Designing a helical minibinder for a MarR family regulator

A phenylalanine on one of the target's helices stands out at this site, where the starting binder's first and second helices both meet its ring. The target is a MarR family DNA-binding transcriptional regulator from Eubacteriales. Every structure and outcome here is a computed prediction, not a laboratory measurement.

Target sequence: MKDKTREIMGEFLELIEVVANGKRKILDFGDDMVFYRGEIHMIKVIGDHSGIYISELARHFNITRAVVSKTIIKLERNGFVRKEEDPSDRKRVCLYLTERGKEAYEAHNTFHLVNDKNIYQFLEGLEDDDLDIVKAFMVKVNEMVKNHF

Starting binder: SSTRRRLRILFMVLVLIKIMALAELIFEAVFNGKDVSDIRKKEEELNEYADEYNEALKKGDEEALRRLARKMVRAIRKIKKQL

Folding the sequences together gives this model.
Amino acid sequence: MKDKTREIMGEFLELIEVVANGKRKILDFGDDMVFYRGEIHMIKVIGDHSGIYISELARHFNITRAVVSKTIIKLERNGFVRKEEDPSDRKRVCLYLTERGKEAYEAHNTFHLVNDKNIYQFLEGLEDDDLDIVKAFMVKVNEMVKNHF
Amino acid sequence: SSTRRRLRILFMVLVLIKIMALAELIFEAVFNGKDVSDIRKKEEELNEYADEYNEALKKGDEEALRRLARKMVRAIRKIKKQL
């Protein structure tokens, strides 16, 4: 029993140390992961809505066109996204995924299909009393994370 | 006992959270141009261990639970080391 508790706390503390490197880093998986997470979400929306305008993407994320444009420049430079002028309105820019962008899109979709399902399937297999314990534990996890930032 | 079983459930929760966090770090590695083929193989092994751990939980197989917990911890550390 004490050995298993020590192992669980060891894994928990390791995860918390990653979180404690920066509040935003863990929610967005580090400095590069902050851009990665935000970039992954933009890649997902562009993949779901091929040809989307920068203005539409800005509305989707409730941020300015300037912020979107900055991120798109980075994604284009790194080979994930390409821009095209709208033939019917040259002031509008359509966004498309490159082959590399589509690979990231598909990998992210696969990640969620597998990992979200595995987590839900495990939780659905638990009795209500067990779910109460897991919930209480996760509340404690969040409190510890909050207190370390 | 019920206490021991509950601790094993919480361990599985932590492993699942860690697996999700590692998968996002693998996304970062791909964006940075890393070859993740070896890491993906270890990720597959980790997911298999997690499935076996869940089955061992249902059976109350103490020996399997201890063995699989060690395997999962080592697999997680190996993946992090390569990232």

Each mutant is made from the baseline, the best design so far, and compared with it. All swaps are in the binder.

1. Binder L10 packs against target I133, V134 and F137, and binder L14 against F137 too. What do L10D and L14M, both in helix 1, do?

Result: A large predicted loss, with no reliable placement of the binder. Burying aspartate's charge among hydrophobic side chains is the likeliest cause, though neither swap is tested alone.

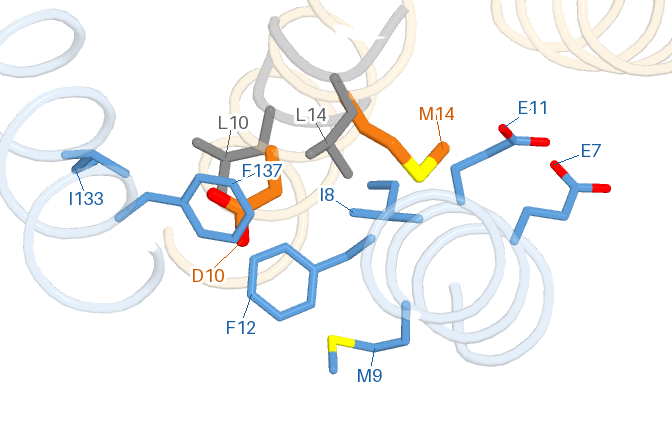
L10D and L14M near target I133 and F137, with old side chains gray, new ones orange and target residues blue. Here and below, any dashes link polar atoms that lie close in one sampled model; only those that persist from model to model count as bonds in the text.

2. Binder A23 touches target F111, binder F27 meets target I40, A107, H108 and F111, and binder L25 and L57 make little contact. How does a mutant with A23F, L25Y, F27T and L57Y fare?

Result: It is a far poorer predicted binder, with no clear docking position. Crowding at 23 or losing the ring at 27 could be responsible.

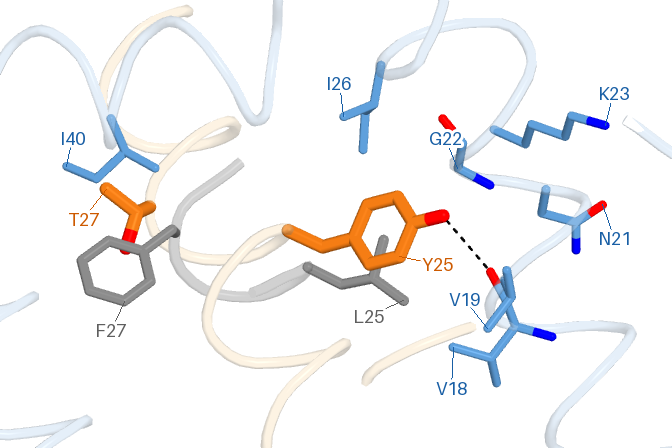
F27T and L25Y with target V19, I26 and I40.

3. Binder E24 lies against target F111, and binder F31 against target E39, I40, I43 and F80. What follows from E24R and F31P, plus L7F and G33M outside the interface?

Result: The swaps are predicted to destabilize the complex greatly, leaving its arrangement uncertain. Proline may distort the end of helix 1, and the charge reversal may contribute.

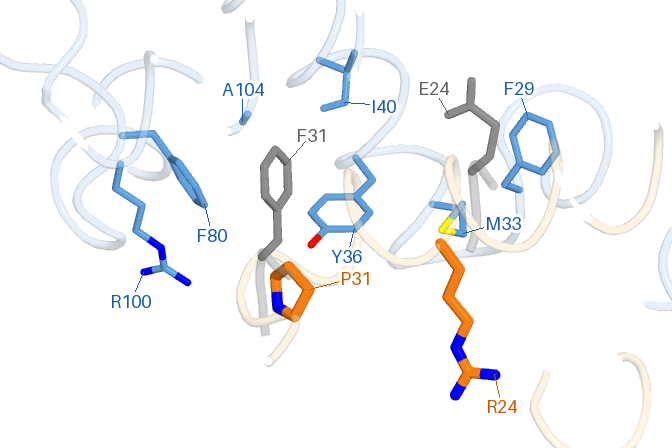
F31P and E24R with target Y36, I40 and F80.

4. Binder M12 rests on target F122, while binder D51, in helix 2, has no steady partner. What happens with M12Q and D51S?

Result: A predicted gain, and this mutant becomes the baseline. Q12 stays on target F122 and S51 grazes target N118. Binder V13, E24 and V30 pick up contacts, while L10 and F27 shed some. Glutamine may suit a partly exposed edge, but removing the aspartate could matter as much.

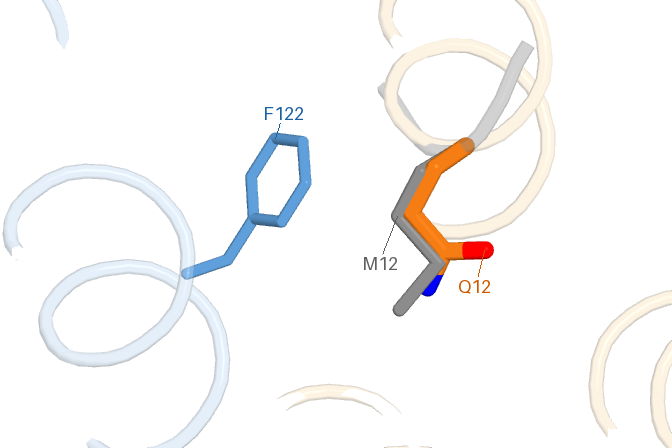
M12Q beside target F122.

5. Binder R6 leans on target I133, and binder F27 on target I40, A107 and H108. What is the effect of R6N and F27M?

Result: Predicted binding is much weaker, and no dependable arrangement emerges. Flexible methionine may replace a flat ring poorly, although the shorter residue at 6 may also cost packing.

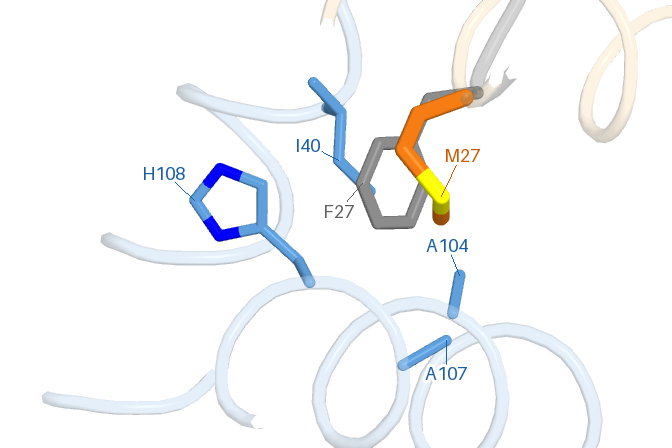
F27M with target I40, A107 and H108.

6. Binder R6 touches target I133, binder L16 meets target I119 and F122, and binder F31 meets target E39, L75 and F80. What about R6K, L16H and F31A, with R40A off the interface?

Result: This set is predicted to weaken binding sharply, and the binder's position is unresolved. Both L16H and F31A plausibly sacrifice hydrophobic packing.

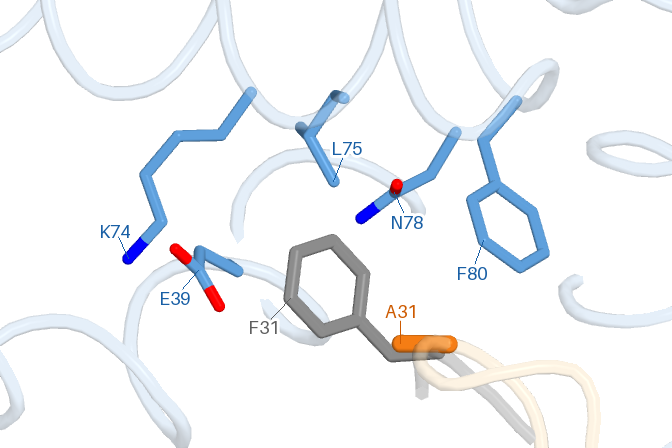
F31A with target E39, L75 and F80.

7. Binder I17 sits among target F12, L15 and M138, and binder E28 touches target Y36. How do I17Y and E28Q compare?

Result: A predicted loss. Q28 keeps its partner, but Y17 retains only target L15 and the binder shifts. Tyrosine is probably too bulky or polar for this pocket.

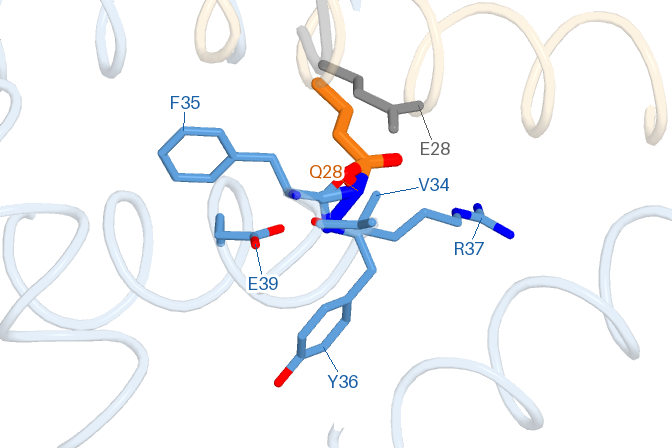
E28Q near target Y36 and E39.

8. Binder F31 contacts target E39, L75 and F80, while binder S51 brushes target N118. What do F31N and S51R change?

Result: Predicted binding is weaker. R51 still skims target N118, but N31 has no steady partner, and binder E24 and F27 lose hold of target H108. A hydrophobic residue at 31 seems to anchor this end of the helix.

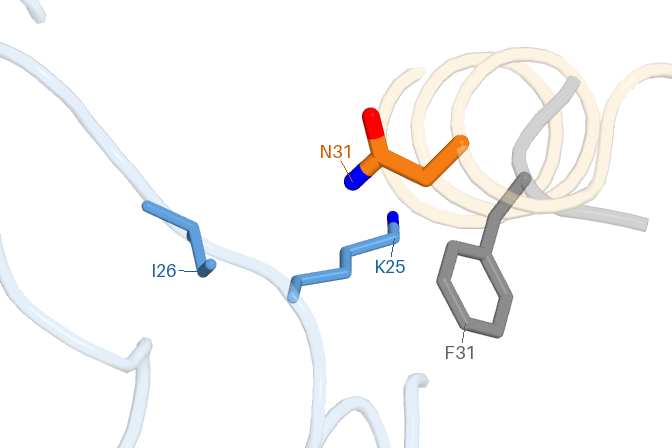
F31N with target K25 and I26.

9. Binder M20 meets target F12, I16 and I119, while binder R6, A23 and S51 adjoin target I133, F111 and N118, respectively. What comes of R6S, M20L, A23L and S51E?

Result: They are predicted to destabilize the complex severely, with no trustworthy contacts to inspect. Crowding at 23 is again a candidate, though unproven.

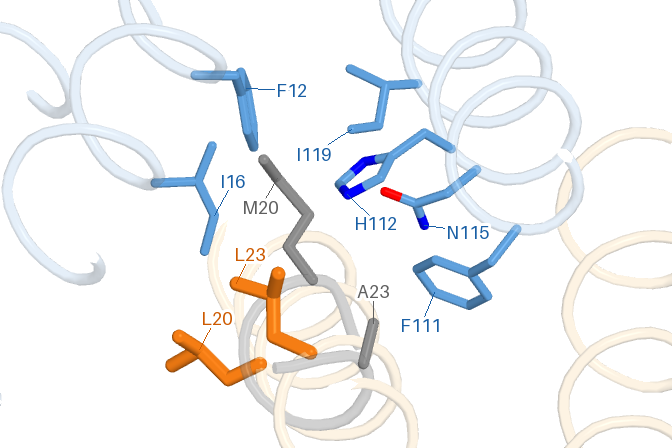
M20L and A23L with target I16, F111 and I119.

10. With binder M20 against target F12, I16 and I119, and binder V30 against target F80, what do M20A and V30L do?

Result: Predicted binding is about the same, so the baseline stays. A20 keeps only target I16, and L30 holds target F80. Binder L16 and I17 newly reach target F12 and I16, respectively, perhaps compensating for the missing methionine.

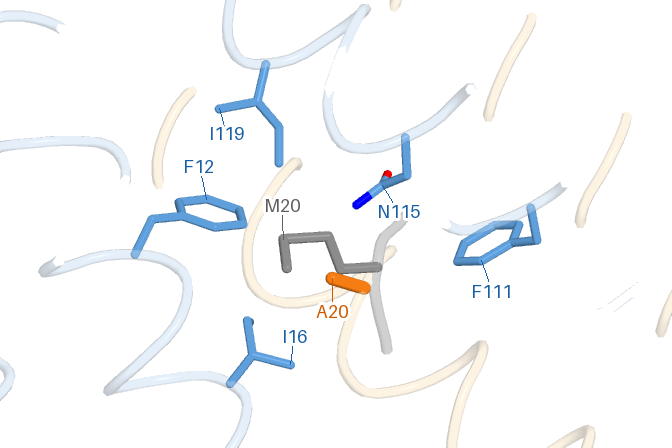
M20A with target F12, I16 and I119.

11. Binder I19 only grazes target F111 and N115, whereas binder E24 touches target I16 and hydrogen-bonds to target H108. How do I19V and E24K fare?

Result: The predicted loss is large, and the binder finds no convincing position. Lysine cannot accept a hydrogen bond as glutamate does, and, as with E24R, a positive charge may be unwelcome here.

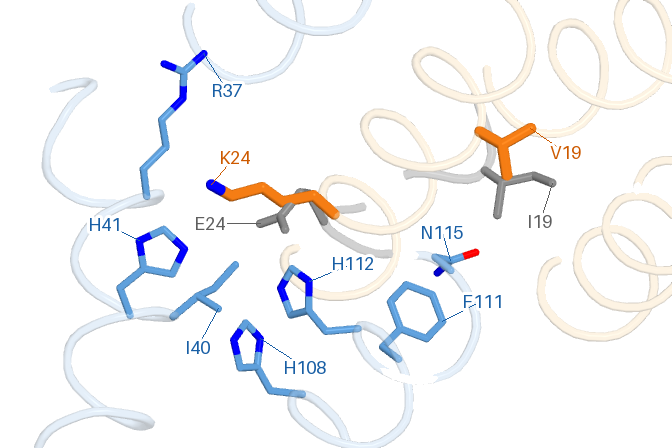
E24K and I19V with target H108, F111 and N115.

12. Binder A21 lacks a steady partner, and binder F31 touches target E39, L75 and F80. What happens with A21I and F31L?

Result: This mutant is a better predicted binder and becomes the baseline. L31 keeps those partners, adds target I40 and I43, and makes a backbone hydrogen bond with target N78. I21 lightly brushes target I16 and M33. Leucine may fit the pocket better than a ring, though the swaps are not separated.

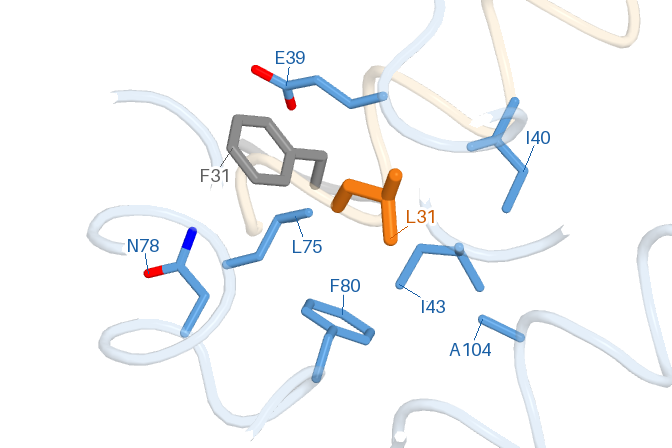
F31L with target I40, I43, N78 and F80.

13. Binder M20 contacts target F12, I16 and I119, and binder V30 now just skims target F80. What follows from M20Q and V30L, with R40F and R66E off the interface in helices 2 and 3?

Result: Together they are predicted to strengthen binding, and all enter the baseline. Q20 keeps target I16 and I119 and hydrogen-bonds to target N115, while L30 settles against target F80. F40 and E66 have no steady target partners. Since V30L also appears in the neutral mutant 10, the new hydrogen bond is an attractive explanation, though not an isolated one.

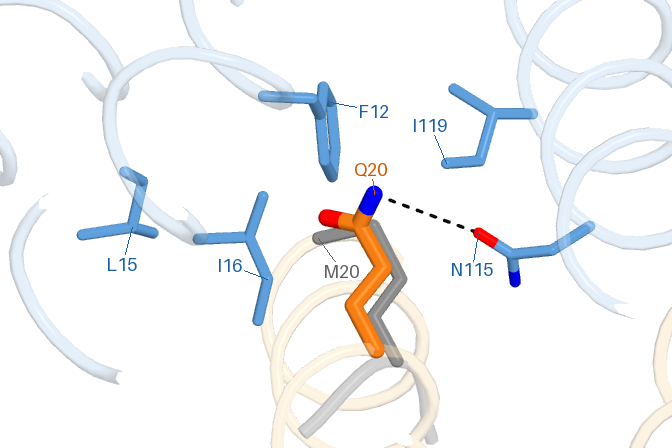
M20Q with target I16, N115 and I119.

14. Binder L10 touches target I133 and F137, and binder V13 nestles among target F122, V134, F137 and M138. What about L10I and V13A?

Result: Little predicted change, and neither is kept. I10 retains its partners, while A13 holds only target F122 and F137. New packing by binder I9, L16 and I17 may offset this.

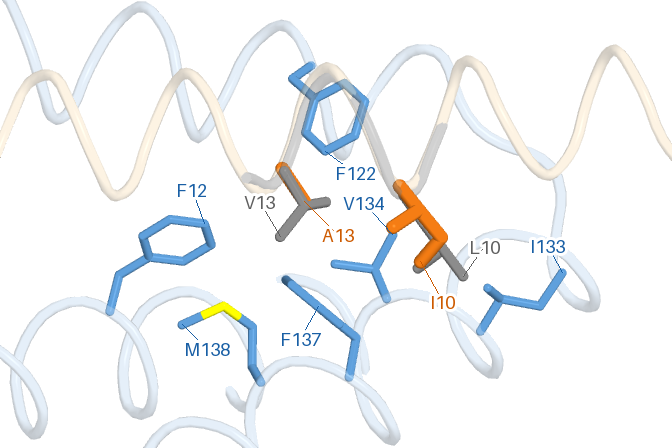
V13A and L10I with target F122, I133 and F137.

15. Binder R5 forms a salt bridge with target D130, and binder V13 fills the pocket just described. Binder Q20 bonds to target N115, and binder I21 grazes target I16 and V19. What do R5K, V13Y, Q20V and I21L do?

Result: They make a much poorer predicted binder, with no reliable docking. Tyrosine probably overfills the pocket, and valine cannot supply glutamine's hydrogen bond.

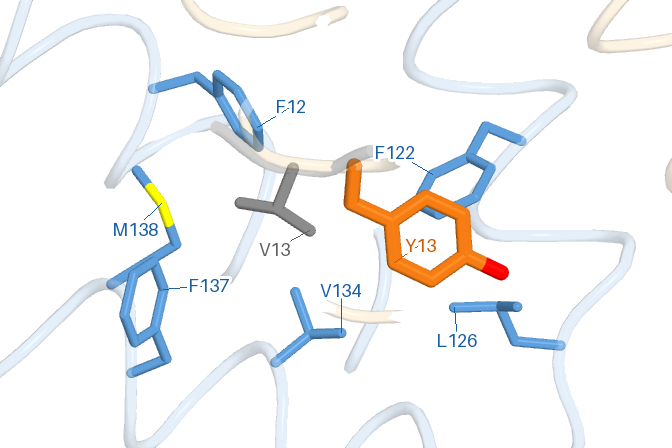
V13Y with target F122, V134, F137 and M138.

16. In helix 2, binder D38 has no steady partner and binder E43 touches target F111. How do D38E and E43L compare?

Result: Predicted binding holds level, and the baseline stands. E38 stays free and L43 still meets target F111, suggesting that this contact needs no charge.

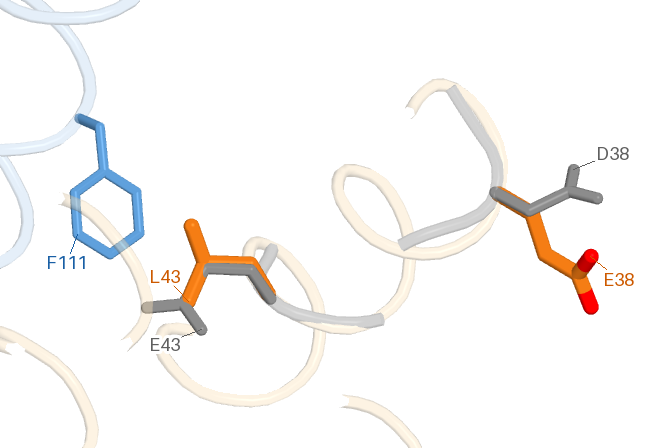
E43L and D38E with target F111.

17. Binder A23 rests on target F111, while binder E44 lacks a lasting contact. What is the effect of A23S and E44I?

Result: No clear predicted gain or loss, so neither carries forward. S23 hydrogen-bonds to target N115 and I44 reaches target F111, but binder E24 loses its hydrogen bond to target H112. These changes may cancel.

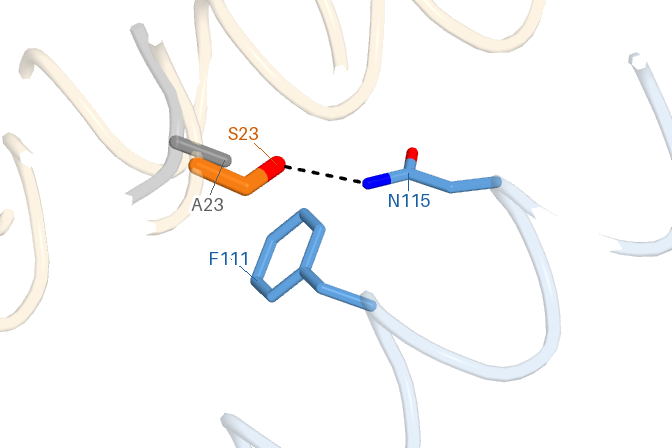
A23S with target F111 and N115.

18. Neither E44 nor K58, in binder helix 2, steadily touches the target. What comes of E44I and K58A?

Result: Predicted binding is essentially unchanged, and the baseline remains. Neither new side chain engages the target, which probably explains this and casts doubt on the I44 contact in mutant 17.

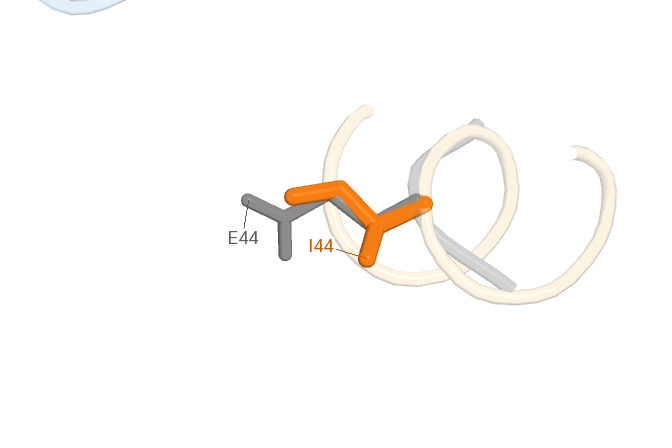
E44I on the binder.

The best design is mutant 13, a far better predicted binder than the start. It carries M12Q, M20Q, A21I, V30L, F31L, R40F, D51S and R66E.

Final binder: SSTRRRLRILFQVLVLIKIQILAELIFEALLNGKDVSDIFKKEEELNEYASEYNEALKKGDEEALERLARKMVRAIRKIKKQL

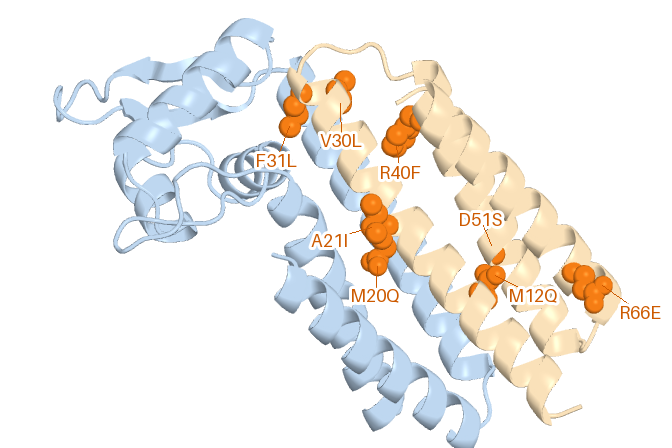
The final complex, with the target pale blue, the binder pale orange and side chains that differ from the start as orange spheres.

The predictions favor a hydrophobic stripe along binder helix 1. L10, V13, L14, L16 and I17 cover the target patch around F12, F122, F137 and M138. Farther along, they favor an aromatic ring at binder 27, by target I40 and H108, and leucines at binder 30 and 31, by target F80. Helix 2 adds flanking contacts with target F111, N118 and F122.

The favored polar residues have specific partners: binder R5 with target D130, binder Q20 with target N115, and binder E24 with target H108 and H112. The predictions argue against charge at binder 10, bulky residues at 13 or 23, tyrosine at 17, positive charge at 24, and small or polar residues at 31. Each warning is an inference from swaps made in combination.